# Petrotogaceae S4 domain-containing protein: antibody interface notes

The target is an RNA-binding S4 domain-containing protein from Petrotogaceae.

Target sequence: MRLDKFLMNSKIVKRRVLAHDLCEGGKVKKNEKILKPSYKLKENDLITIELANRVITIKIKENTSFEILKEHRK

Starting antibody, heavy-chain and light-chain, each numbered sequentially from 1: VH: QVQLQQSGAELVKPGASVKLSCKASGYAFSLLYLQWVKQRPGQGLEWIGEIARGTKLTNYNQKFKGKATLTVDTSSSTAYMQLSSLTSEDSAVYYCANLLVGFDYWGQGTTLTVSS VL: DVVMTQTPLSLPVSLGDQASISCRSSQSSKHLFGETFLHWYLQKPGQSPKLLIYKVSDRFSGVPDRFSGSGSGTDFTLKISRVEAEDLGVYFCSQYGPSYDTFGGGTKLEIK

Folding the sequences together gives this model.
Amino acid sequence: MRLDKFLMNSKIVKRRVLAHDLCEGGKVKKNEKILKPSYKLKENDLITIELANRVITIKIKENTSFEILKEHRK
Amino acid sequence: QVQLQQSGAELVKPGASVKLSCKASGYAFSLLYLQWVKQRPGQGLEWIGEIARGTKLTNYNQKFKGKATLTVDTSSSTAYMQLSSLTSEDSAVYYCANLLVGFDYWGQGTTLTVSS
Amino acid sequence: DVVMTQTPLSLPVSLGDQASISCRSSQSSKHLFGETFLHWYLQKPGQSPKLLIYKVSDRFSGVPDRFSGSGSGTDFTLKISRVEAEDLGVYFCSQYGPSYDTFGGGTKLEIK
């Protein structure tokens, strides 16, 4: 699944344009690498997402579900 | 398997600084963050702060701002905590850990004794 | 800041007893999607803490099912259905807050 579609389907963002903006703004990373909206997620990817008021780290699960591993406010 | 190896015990005088180390080995992708925890004898655990391995961004418990400074050397997979202006209140065991949700990696602890 | 209060501070038991340890937070802490990051650890003498329960009720790998966690809001409980000698030590709750983490003061589980 594309990263931008995942961000919306998971309800981490409410609109696809916000998912695209996060990626283009360098707010979504894997192992220090900024991910493009078109990045195809893989099981066990560890993704850090900087939202407006918090930073989350997630692990990608089977069928592109996810588990939140860490969350803190900015 | 992931292991966190901490530096040895320290005996220091009040007013000094000390730098404690924590070396990670094993399956490295689970070490996105390293956290530090203080435990005084017979007392509870205090979370000091954390450092993100990749970005080197830090997050501190307000109580420890100005006391603790966290750094990381990614090439050696080693995290450091410097404690400054030491007092007897800083005498404790200090743990490094990776405590992401569902993770349980702790170092063996480093005993710091601040004595005149 | 969130304060975690554990009761009792000391819990003397006989082997085979049920034990119940309480953890109360000063504020309800909910994360994105309503998750509660409340965890329980056991620390045996001379050892680092070990994770027992995470996210209120999830047992960590290898933890016996005699350990169970429950609670919501600000009130949380760890239960041990039948205490064994290996269960003795100090139990800590922790809560990952939105800004940083806090630990409870500990509960010592010891033989009468």
């Amino acid at each position: 699944m594309r990263l931008d579609k995942f961000l919306m389907n998971s309800k981490i963002v409410k609109r696809r344009v916000l998912a695209h903006d996060l990626c283009e703004g360098g707010k979504v990373k894997k192992n220090e690498k900024i991910l493009k909206p078109s990045y195809k997620l893989k099981e066990n990817d560890l993704i850090t997402i900087e939202l407006a008021n918090r930073v989350i780290t997630i692990k990608i699960k089977e069928n592109t579900s996810f588990e939140i591993l860490k969350e803190h406010r900015k | 398997q992931v292991q966190l190896q901490q530096s040895g015990a320290e005996l220091v005088k009040p007013g000094a600084s000390v730098k404690l180390s924590c070396k990670a080995s094993g399956y490295a992708f689970s070490l996105l963050y390293l956290q530090w925890v203080k435990q005084r004898p017979g007392q509870g655990l205090e979370w000091i702060g954390e450092i993100a391995r990749g970005t080197k961004l830090t997050n501190y418990n307000q109580k420890f701002k100005g006391k603790a400074t966290l750094t990381v050397d990614t090439s050696s997979s080693t995290a450091y905590m410097q404690l400054s202006s030491l007092t007897s209140e800083d005498s404790a065991v200090y743990y490094c850990a990776n405590l992401l949700v569902g993770f349980d990696y702790w170092g063996q602890g480093t005993t710091l004794t601040v004595s005149s | 800041d969130v304060v975690m209060t554990q009761t009792p501070l000391s819990l003397p038991v006989s082997l085979g007893d049920q034990a119940s340890i309480s953890c109360r937070s000063s504020q309800s802490s909910k994360h994105l999607f309503g998750e509660t990051f409340l965890h329980w650890y056991l620390q045996k003498p001379g050892q680092s803490p070990k994770l027992l329960i995470y996210k209120v009720s999830d047992r960590f790998s290898g933890v016996p099912d005699r350990f169970s966690g429950s609670g919501s809001g600000t009130d949380f409980t760890l239960k041990i259905s039948r205490v064994e000698a290996e269960d003795l030590g100090v139990y800590f709750c922790s809560q990952y807050g939105p800004s940083y983490d806090t630990f409870g003061g500990g509960t010592k589980l010891e033989i009468k």

Every structure and every binding outcome on this page is computed by a model that predicts structures; none is measured.

## The CDR-L2 lysine

The first mutant carries light-chain K55H. K55 sits in CDR-L2, where its positive side chain forms a salt bridge with target E67. Histidine is shorter and mostly uncharged at neutral pH. Against the target, K55H makes for a much worse binder, by prediction. The model can't place H55 reliably, so there is no new contact to read. The likely reason is the loss of a dependable positive charge facing E67. The starting design stays the current lead.

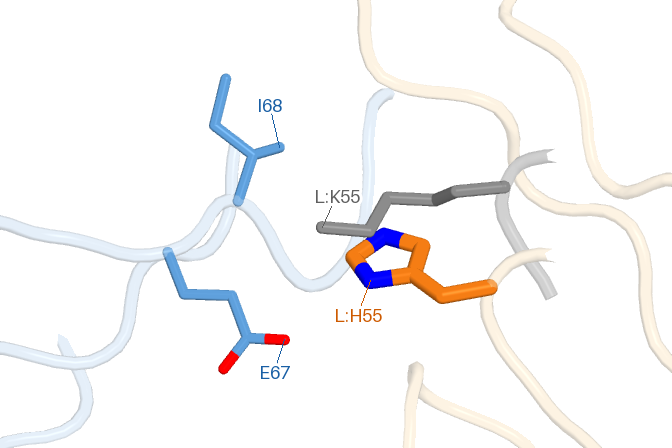
Light-chain K55H near target E67 and I68, with the old side chain in gray, the new one in orange and the target's residues in blue. These views use one predicted model apiece and draw its polar contacts as dashes; the description keeps to bonds found in a majority of the models.

## The CDR-H2 tip

The next mutant has one mutation, heavy-chain G54A. G54 lies at the tip of CDR-H2 and makes only slight contact with target E32. The predicted affinity of the binder for the target following G54A, with the current lead as reference, is maintained. A54 still makes only slight contact, now with target K29 as well as E32. A single added methyl group probably brings too little new surface to matter here. The lead doesn't change.

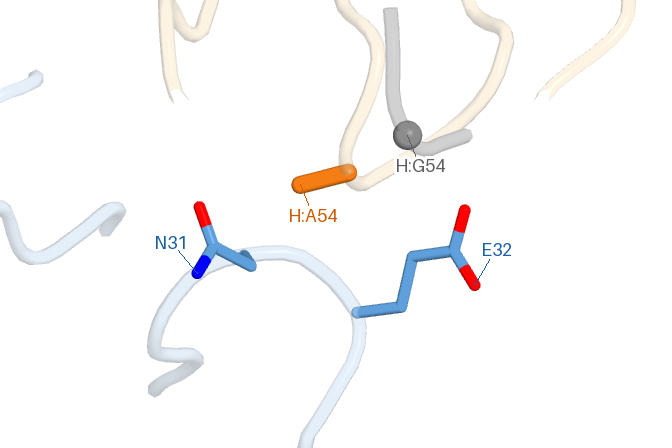
Heavy-chain G54A beside target N31 and E32.

The same tip takes a larger change in the mutant with heavy-chain G54V and T55N. In the current lead, G54 grazes target E32 and its neighbor T55 grazes target K29. G54V plus T55N vs. the current lead, in predicted binding: a tie. V54 now rests against target N31 and T48, while N55 comes lightly near target E50 and V55. The valine gains real contact, yet the prediction doesn't reward it, and the contacts don't show why. The lead is kept.

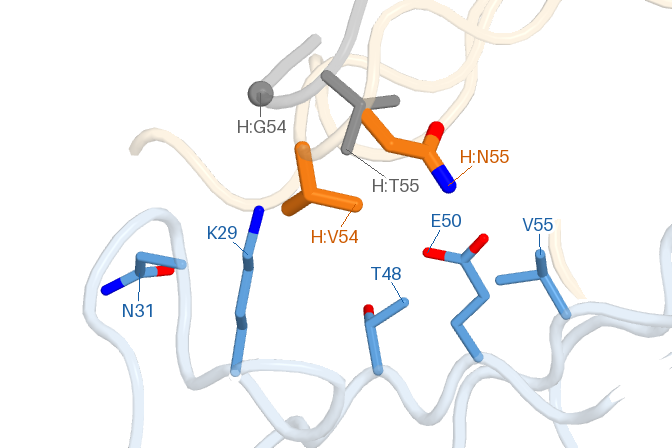
Heavy-chain G54V and T55N near target K29, N31, T48, E50 and V55, with the old binder laid onto the new pose.

Another mutant pairs heavy-chain R53L with G54H. Both original residues make only light contact with target E32, R53 with a charge opposite to the glutamate's. Against the target, R53L plus G54H makes for a binder predicted to be about as good as the current lead. L53 has no lasting contact with the target, but H54 lies against E32, and the backbone of heavy-chain T55 gains a hydrogen bond to the same residue. These gains may offset the loss of the arginine, though the paired mutations can't be judged separately. The lead stays in place.

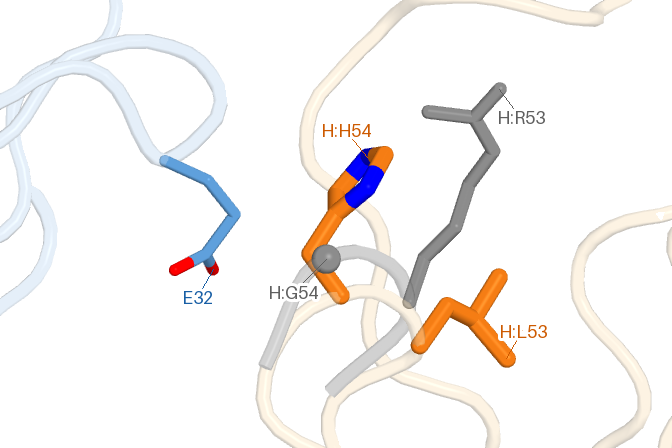
Heavy-chain R53L and G54H near target E32.

## CDR-H1 and the strand around L69

This mutant combines heavy-chain Y33R in CDR-H1 with F103L in CDR-H3. Y33 lies against target K70, and F103 covers target L69. The predicted affinity of the binder for the target following Y33R and F103L, with the current lead as reference, decreases sharply. Neither new side chain is placed reliably. Arginine brings a positive charge toward the positive K70, which is a plausible source of trouble, but the smaller leucine at 103 could also contribute. The current lead is unchanged.

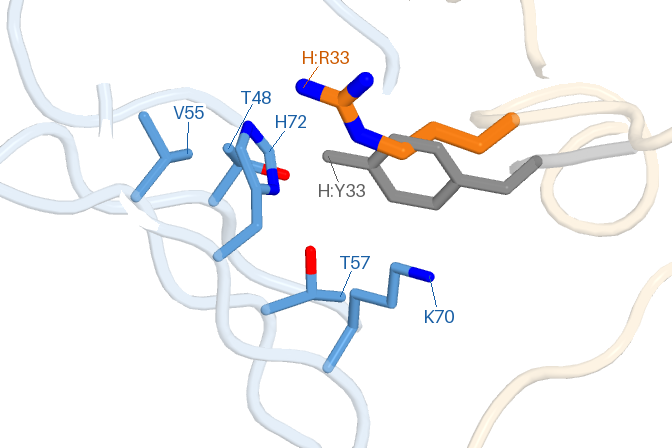
Heavy-chain Y33R near target T48, V55, T57, K70 and H72.

Position 103 changes again in a mutant with heavy-chain F103Y and light-chain F37L. F103 sits on target L69, and F37, in CDR-L1, sits on target I68. F103Y plus F37L vs. the current lead, in predicted binding: advantage to the current lead. Y103 reaches target L46 and L69 and adds a hydrogen bond to target K59, while L37 makes only light contact with target I68, K70 and E71. Elsewhere, heavy-chain Y27 gains a hydrogen bond to target N31, heavy-chain L100 meets target T57, and light-chain E35 meets target I68. The smaller, non-aromatic side chain at light-chain 37 may be the cost, but the pair doesn't isolate it. The lead is not replaced.

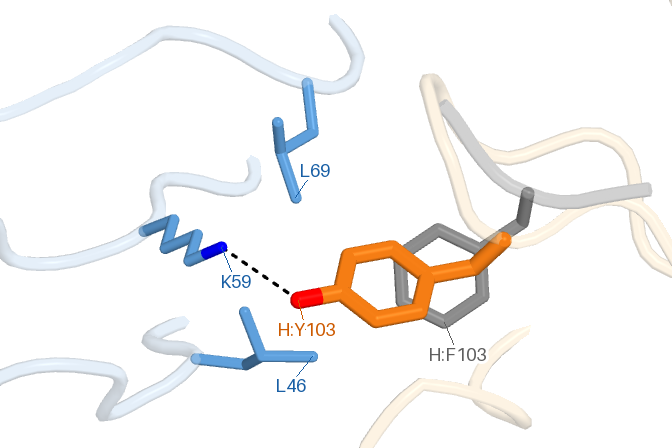
Heavy-chain F103Y near target L46, K59 and L69, with the old binder laid onto the new pose.

In CDR-H1, heavy-chain F29L is tried alone. F29 lies against target L46, one hydrophobic side chain on another. Against the target, F29L makes for an essentially unchanged binder in the prediction. L29 moves its contact to target N31. Heavy-chain Y33 gains a hydrogen bond to target T57, and light-chain Y96 settles against target K70. Leucine is still hydrophobic, and the new contacts nearby may make up for the lost one. The current lead remains.

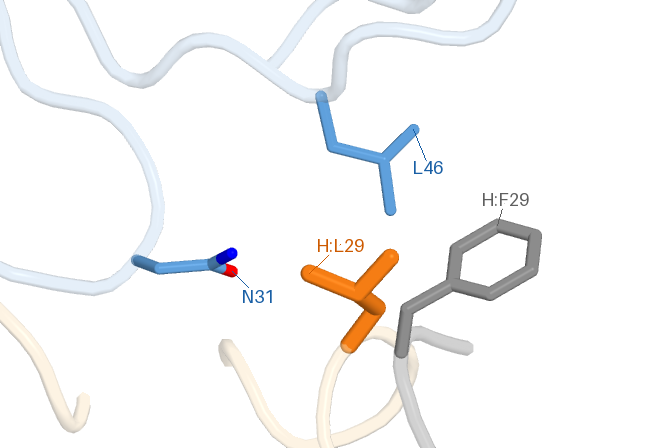
Heavy-chain F29L near target N31 and L46.

## The CDR-H3 loop

This mutant changes two CDR-H3 residues, heavy-chain L100D and F103L. L100 lies against target L69 and K70, and F103 against L69. The predicted affinity of the binder for the target following L100D and F103L, with the current lead as reference, decreases. Neither D100 nor L103 has a reliable position in the model. A charged aspartate is a poor match for the hydrophobic L69, even with K70 close by, but the change at 103 may share the blame. The lead stays as it is.

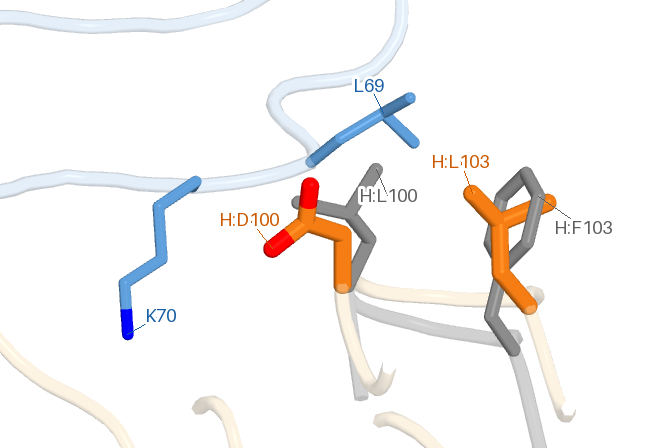
Heavy-chain L100D and F103L near target L69 and K70.

The next mutant joins heavy-chain V101L, in CDR-H3, to light-chain L32A, in CDR-L1. V101 forms a backbone-to-backbone hydrogen bond with target L69 and also rests its side chain on it. The backbone of L32 hydrogen-bonds to target E71. V101L plus L32A vs. the current lead, in predicted binding: advantage to the current lead. Neither L101 nor A32 can be placed with confidence. One mutation adds bulk and the other removes it, so either could disturb the fit, and the result doesn't say which. The lead is kept.

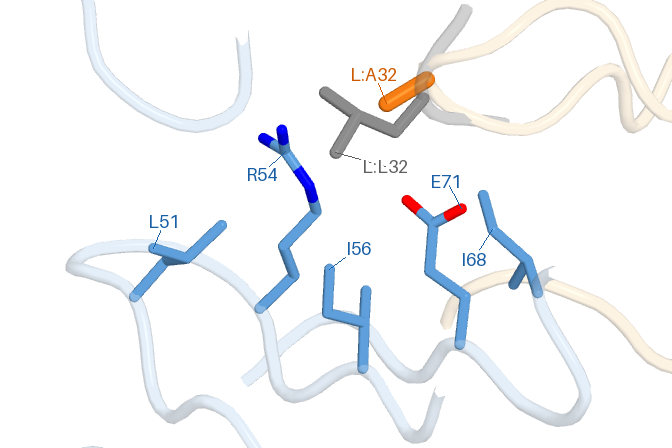
Light-chain L32A near target L51, R54, I56, I68 and E71.

CDR-H3 changes at two positions in the mutant with heavy-chain L99N and V101A. L99 has no lasting contact with the target, while V101 holds target L69 through both its backbone and its side chain. Against the target, L99N plus V101A makes for a better binder, according to the prediction. N99 makes light contact with target K70, and A101 keeps both kinds of contact with L69. Heavy-chain L100 now also meets target T57, light-chain E35 meets target I68, and light-chain F37 meets target L69. Light-chain F33 gives up target K11 and F66. A polar side chain probably suits the charged K70 better than leucine does, though the gain belongs to the pair. This mutant becomes the current lead.

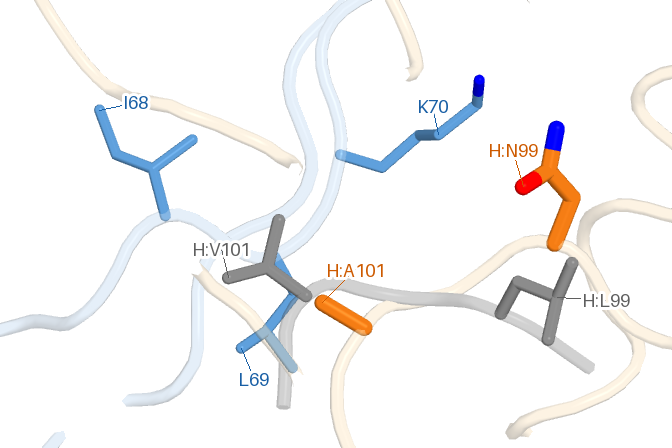
Heavy-chain L99N and V101A near target I68, L69 and K70.

## CDR-H1 and CDR-L1 on the new lead

On this lead, a mutant combines heavy-chain L32F with light-chain E35W. L32, in CDR-H1, makes slight contact with target T48. E35, in CDR-L1, lies against target I68. The predicted affinity of the binder for the target following L32F and E35W, with the current lead as reference, decreases. Yet F32 now touches target N31, L46 and T57, and W35 stays on I68. Light-chain L32 gains target I56, K55 lies against target E67, and P98 trades target R54 for R73. The contacts don't explain the drop; two larger aromatic side chains may strain the fit. The lead carries on.

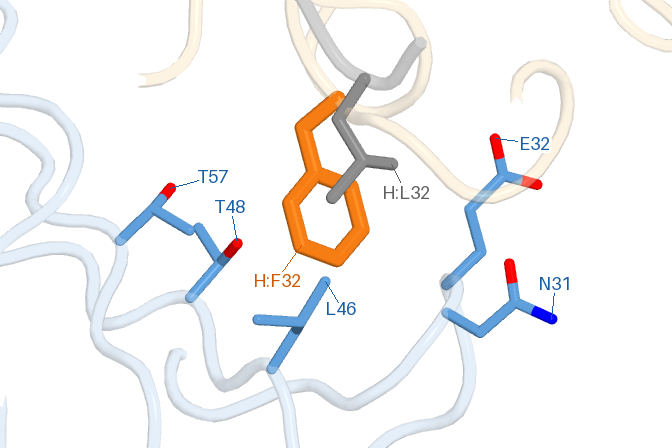
Heavy-chain L32F near target N31, E32, L46, T48 and T57.

The following mutant has light-chain L32N, in CDR-L1, and Y54W, a framework residue beside CDR-L2. L32 rests on target R54 and hydrogen-bonds to target E71 through its backbone, while Y54 makes slight contact with target E67. L32N plus Y54W vs. the current lead, in predicted binding: a large advantage to the current lead. Neither new side chain is placed reliably. Asparagine gives up the hydrophobic character of leucine, which may matter, but the tryptophan next to K55 could also be responsible. The lead does not move.

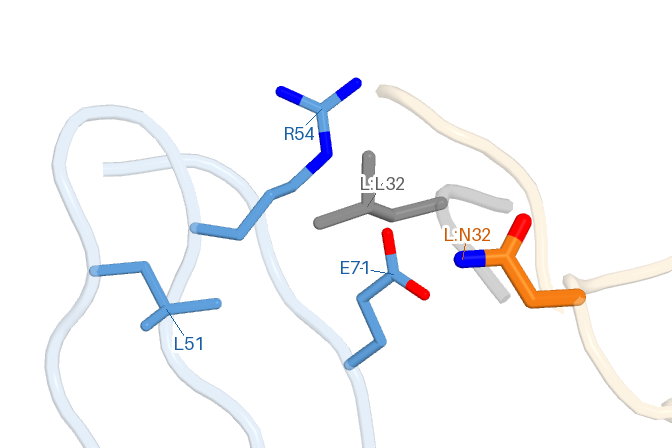
Light-chain L32N near target L51, R54 and E71, with the variant laid onto the earlier design's pose.

## CDR-H2 near H72 and K74

Farther along CDR-H2, a single mutation, heavy-chain L57E, is tried. L57 lies against target H72 and K74. Against the target, L57E makes for a better binder, by prediction. E57 has no lasting contact with the target, and light-chain F33 loses its contact with target I12, so the listed contacts don't account for the gain. One possibility is that a negative charge is favorable near the basic K74 even without direct contact. This mutant is carried forward as the current lead.

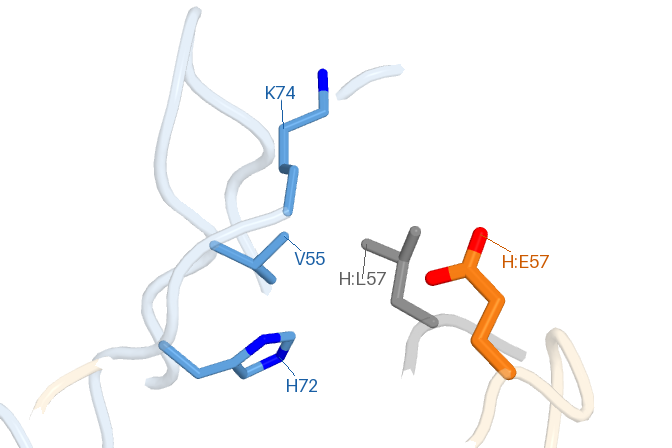
Heavy-chain L57E near target V55, H72 and K74.

## CDR-H3 positions 99 and 100

Heavy-chain N99Y returns to a position already changed once. In the current lead, N99 forms a hydrogen bond to target K70. The predicted affinity of the binder for the target following N99Y, with the current lead as reference, decreases sharply. Y99 has no lasting contact with the target. The hydrogen bond to K70 is gone, and the much bulkier ring may not fit in its place. The current lead holds.

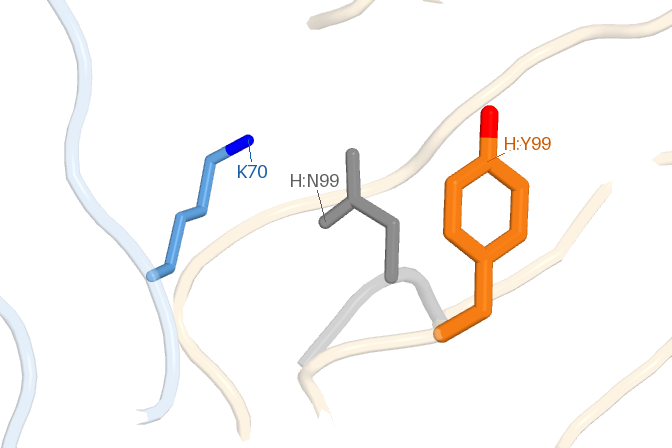
Heavy-chain N99Y near target K70.

The neighboring position is stripped back by heavy-chain L100G. L100 lies against target T57, L69 and K70. L100G vs. the current lead, in predicted binding: a large advantage to the current lead. G100 only grazes L69 and K70, and the whole binding pose shifts. Heavy-chain L32 moves onto target E32, Y33 onto target V55, and E50 forms a hydrogen bond to target H72. In exchange, Y33 loses both K70 and its hydrogen bond to H72, and E50 loses its salt bridge with K70. Glycine has no side chain to cover this surface, which probably leaves the pose without an anchor. The lead is retained.

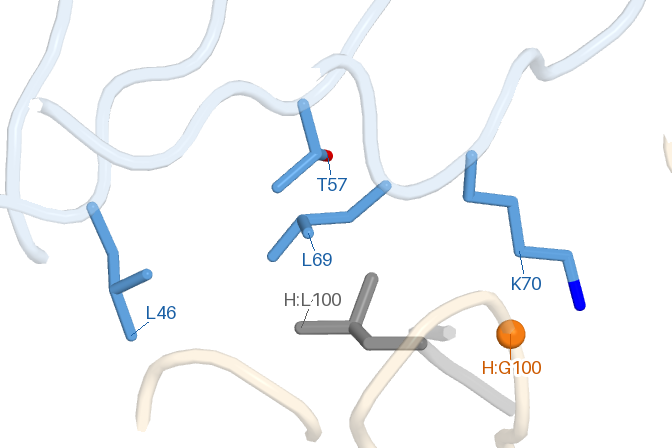
Heavy-chain L100G near target L46, T57, L69 and K70.

## CDR-L3 at the strand end

Here light-chain P98W changes CDR-L3. P98 pairs with target R73 through a backbone-to-backbone hydrogen bond. Against the target, P98W makes for a binder predicted to be much the same as the current lead. W98 lies against target R54, E71 and R73. Light-chain L32 and F37 both gain contact with E71, while F33 picks up target F66 but leaves L51 and I56. The broad aromatic surface finds new neighbors, but the losses around F33 may cancel the benefit. The current lead stands.

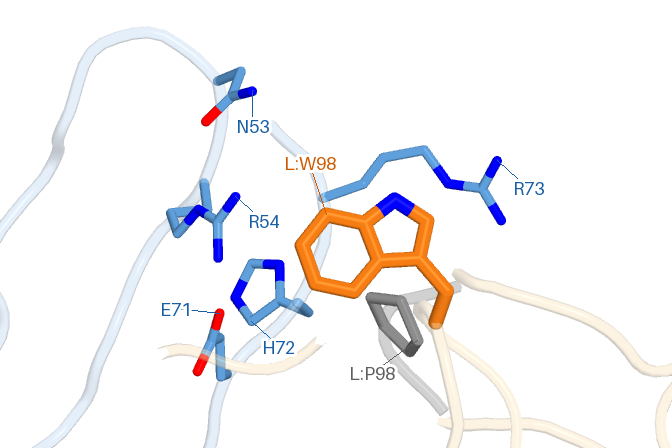
Light-chain P98W near target N53, R54, E71, H72 and R73.

## What this target wants from a binder

The overall best design is the starting antibody with heavy-chain L57E, L99N and V101A, and its predicted binding is far better than the start's.

Final sequences, heavy-chain and light-chain: VH: QVQLQQSGAELVKPGASVKLSCKASGYAFSLLYLQWVKQRPGQGLEWIGEIARGTKETNYNQKFKGKATLTVDTSSSTAYMQLSSLTSEDSAVYYCANNLAGFDYWGQGTTLTVSS VL: DVVMTQTPLSLPVSLGDQASISCRSSQSSKHLFGETFLHWYLQKPGQSPKLLIYKVSDRFSGVPDRFSGSGSGTDFTLKISRVEAEDLGVYFCSQYGPSYDTFGGGTKLEIK

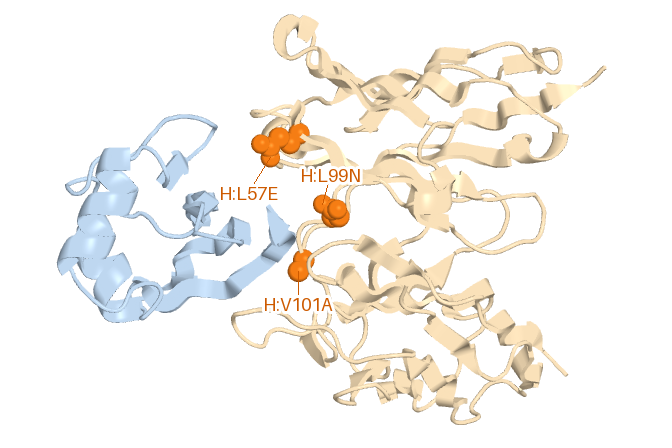
The whole final complex, with the target in pale blue, the binder in pale orange and the side chains that differ from the start as orange spheres.

The modelled interface centers on the target strand from E67 to R73, where hydrophobic and charged residues lie side by side. The predictions favor a binder that answers each with its own kind of side chain.

In CDR-H3, heavy-chain 100 needs a sizeable hydrophobic residue against T57, L69 and K70: glycine alone is predicted to be very costly, and aspartate fares badly in a pair. Position 99 favors a small polar residue such as asparagine near K70, and tyrosine there is predicted to be much worse. Position 101 accepts alanine, which keeps the backbone bond to L69; leucine appears only in a losing pair, so its own effect is uncertain. Keeping phenylalanine at 103 is the cautious choice, since leucine and tyrosine were tried only alongside other changes.

Charge deserves equal care. Light-chain K55 should stay positive to meet E67, and heavy-chain E50 supplies the negative partner for K70. Heavy-chain 57 favors glutamate over leucine, although no direct contact explains it. Arginine at heavy-chain 33, close to K70, is best avoided, with the caveat that it was tested only together with F103L.

In CDR-L1, leucine at light-chain 32 and phenylalanine at 37 look worth keeping, but every change to them came with a partner. Other places are more forgiving: the CDR-H2 tip at 53 to 55, heavy-chain 29 and light-chain 98 all accept the changes tried with little predicted effect. Added contact there brings no predicted gain, so the better investment is a well-matched CDR-H3 and correctly placed charges.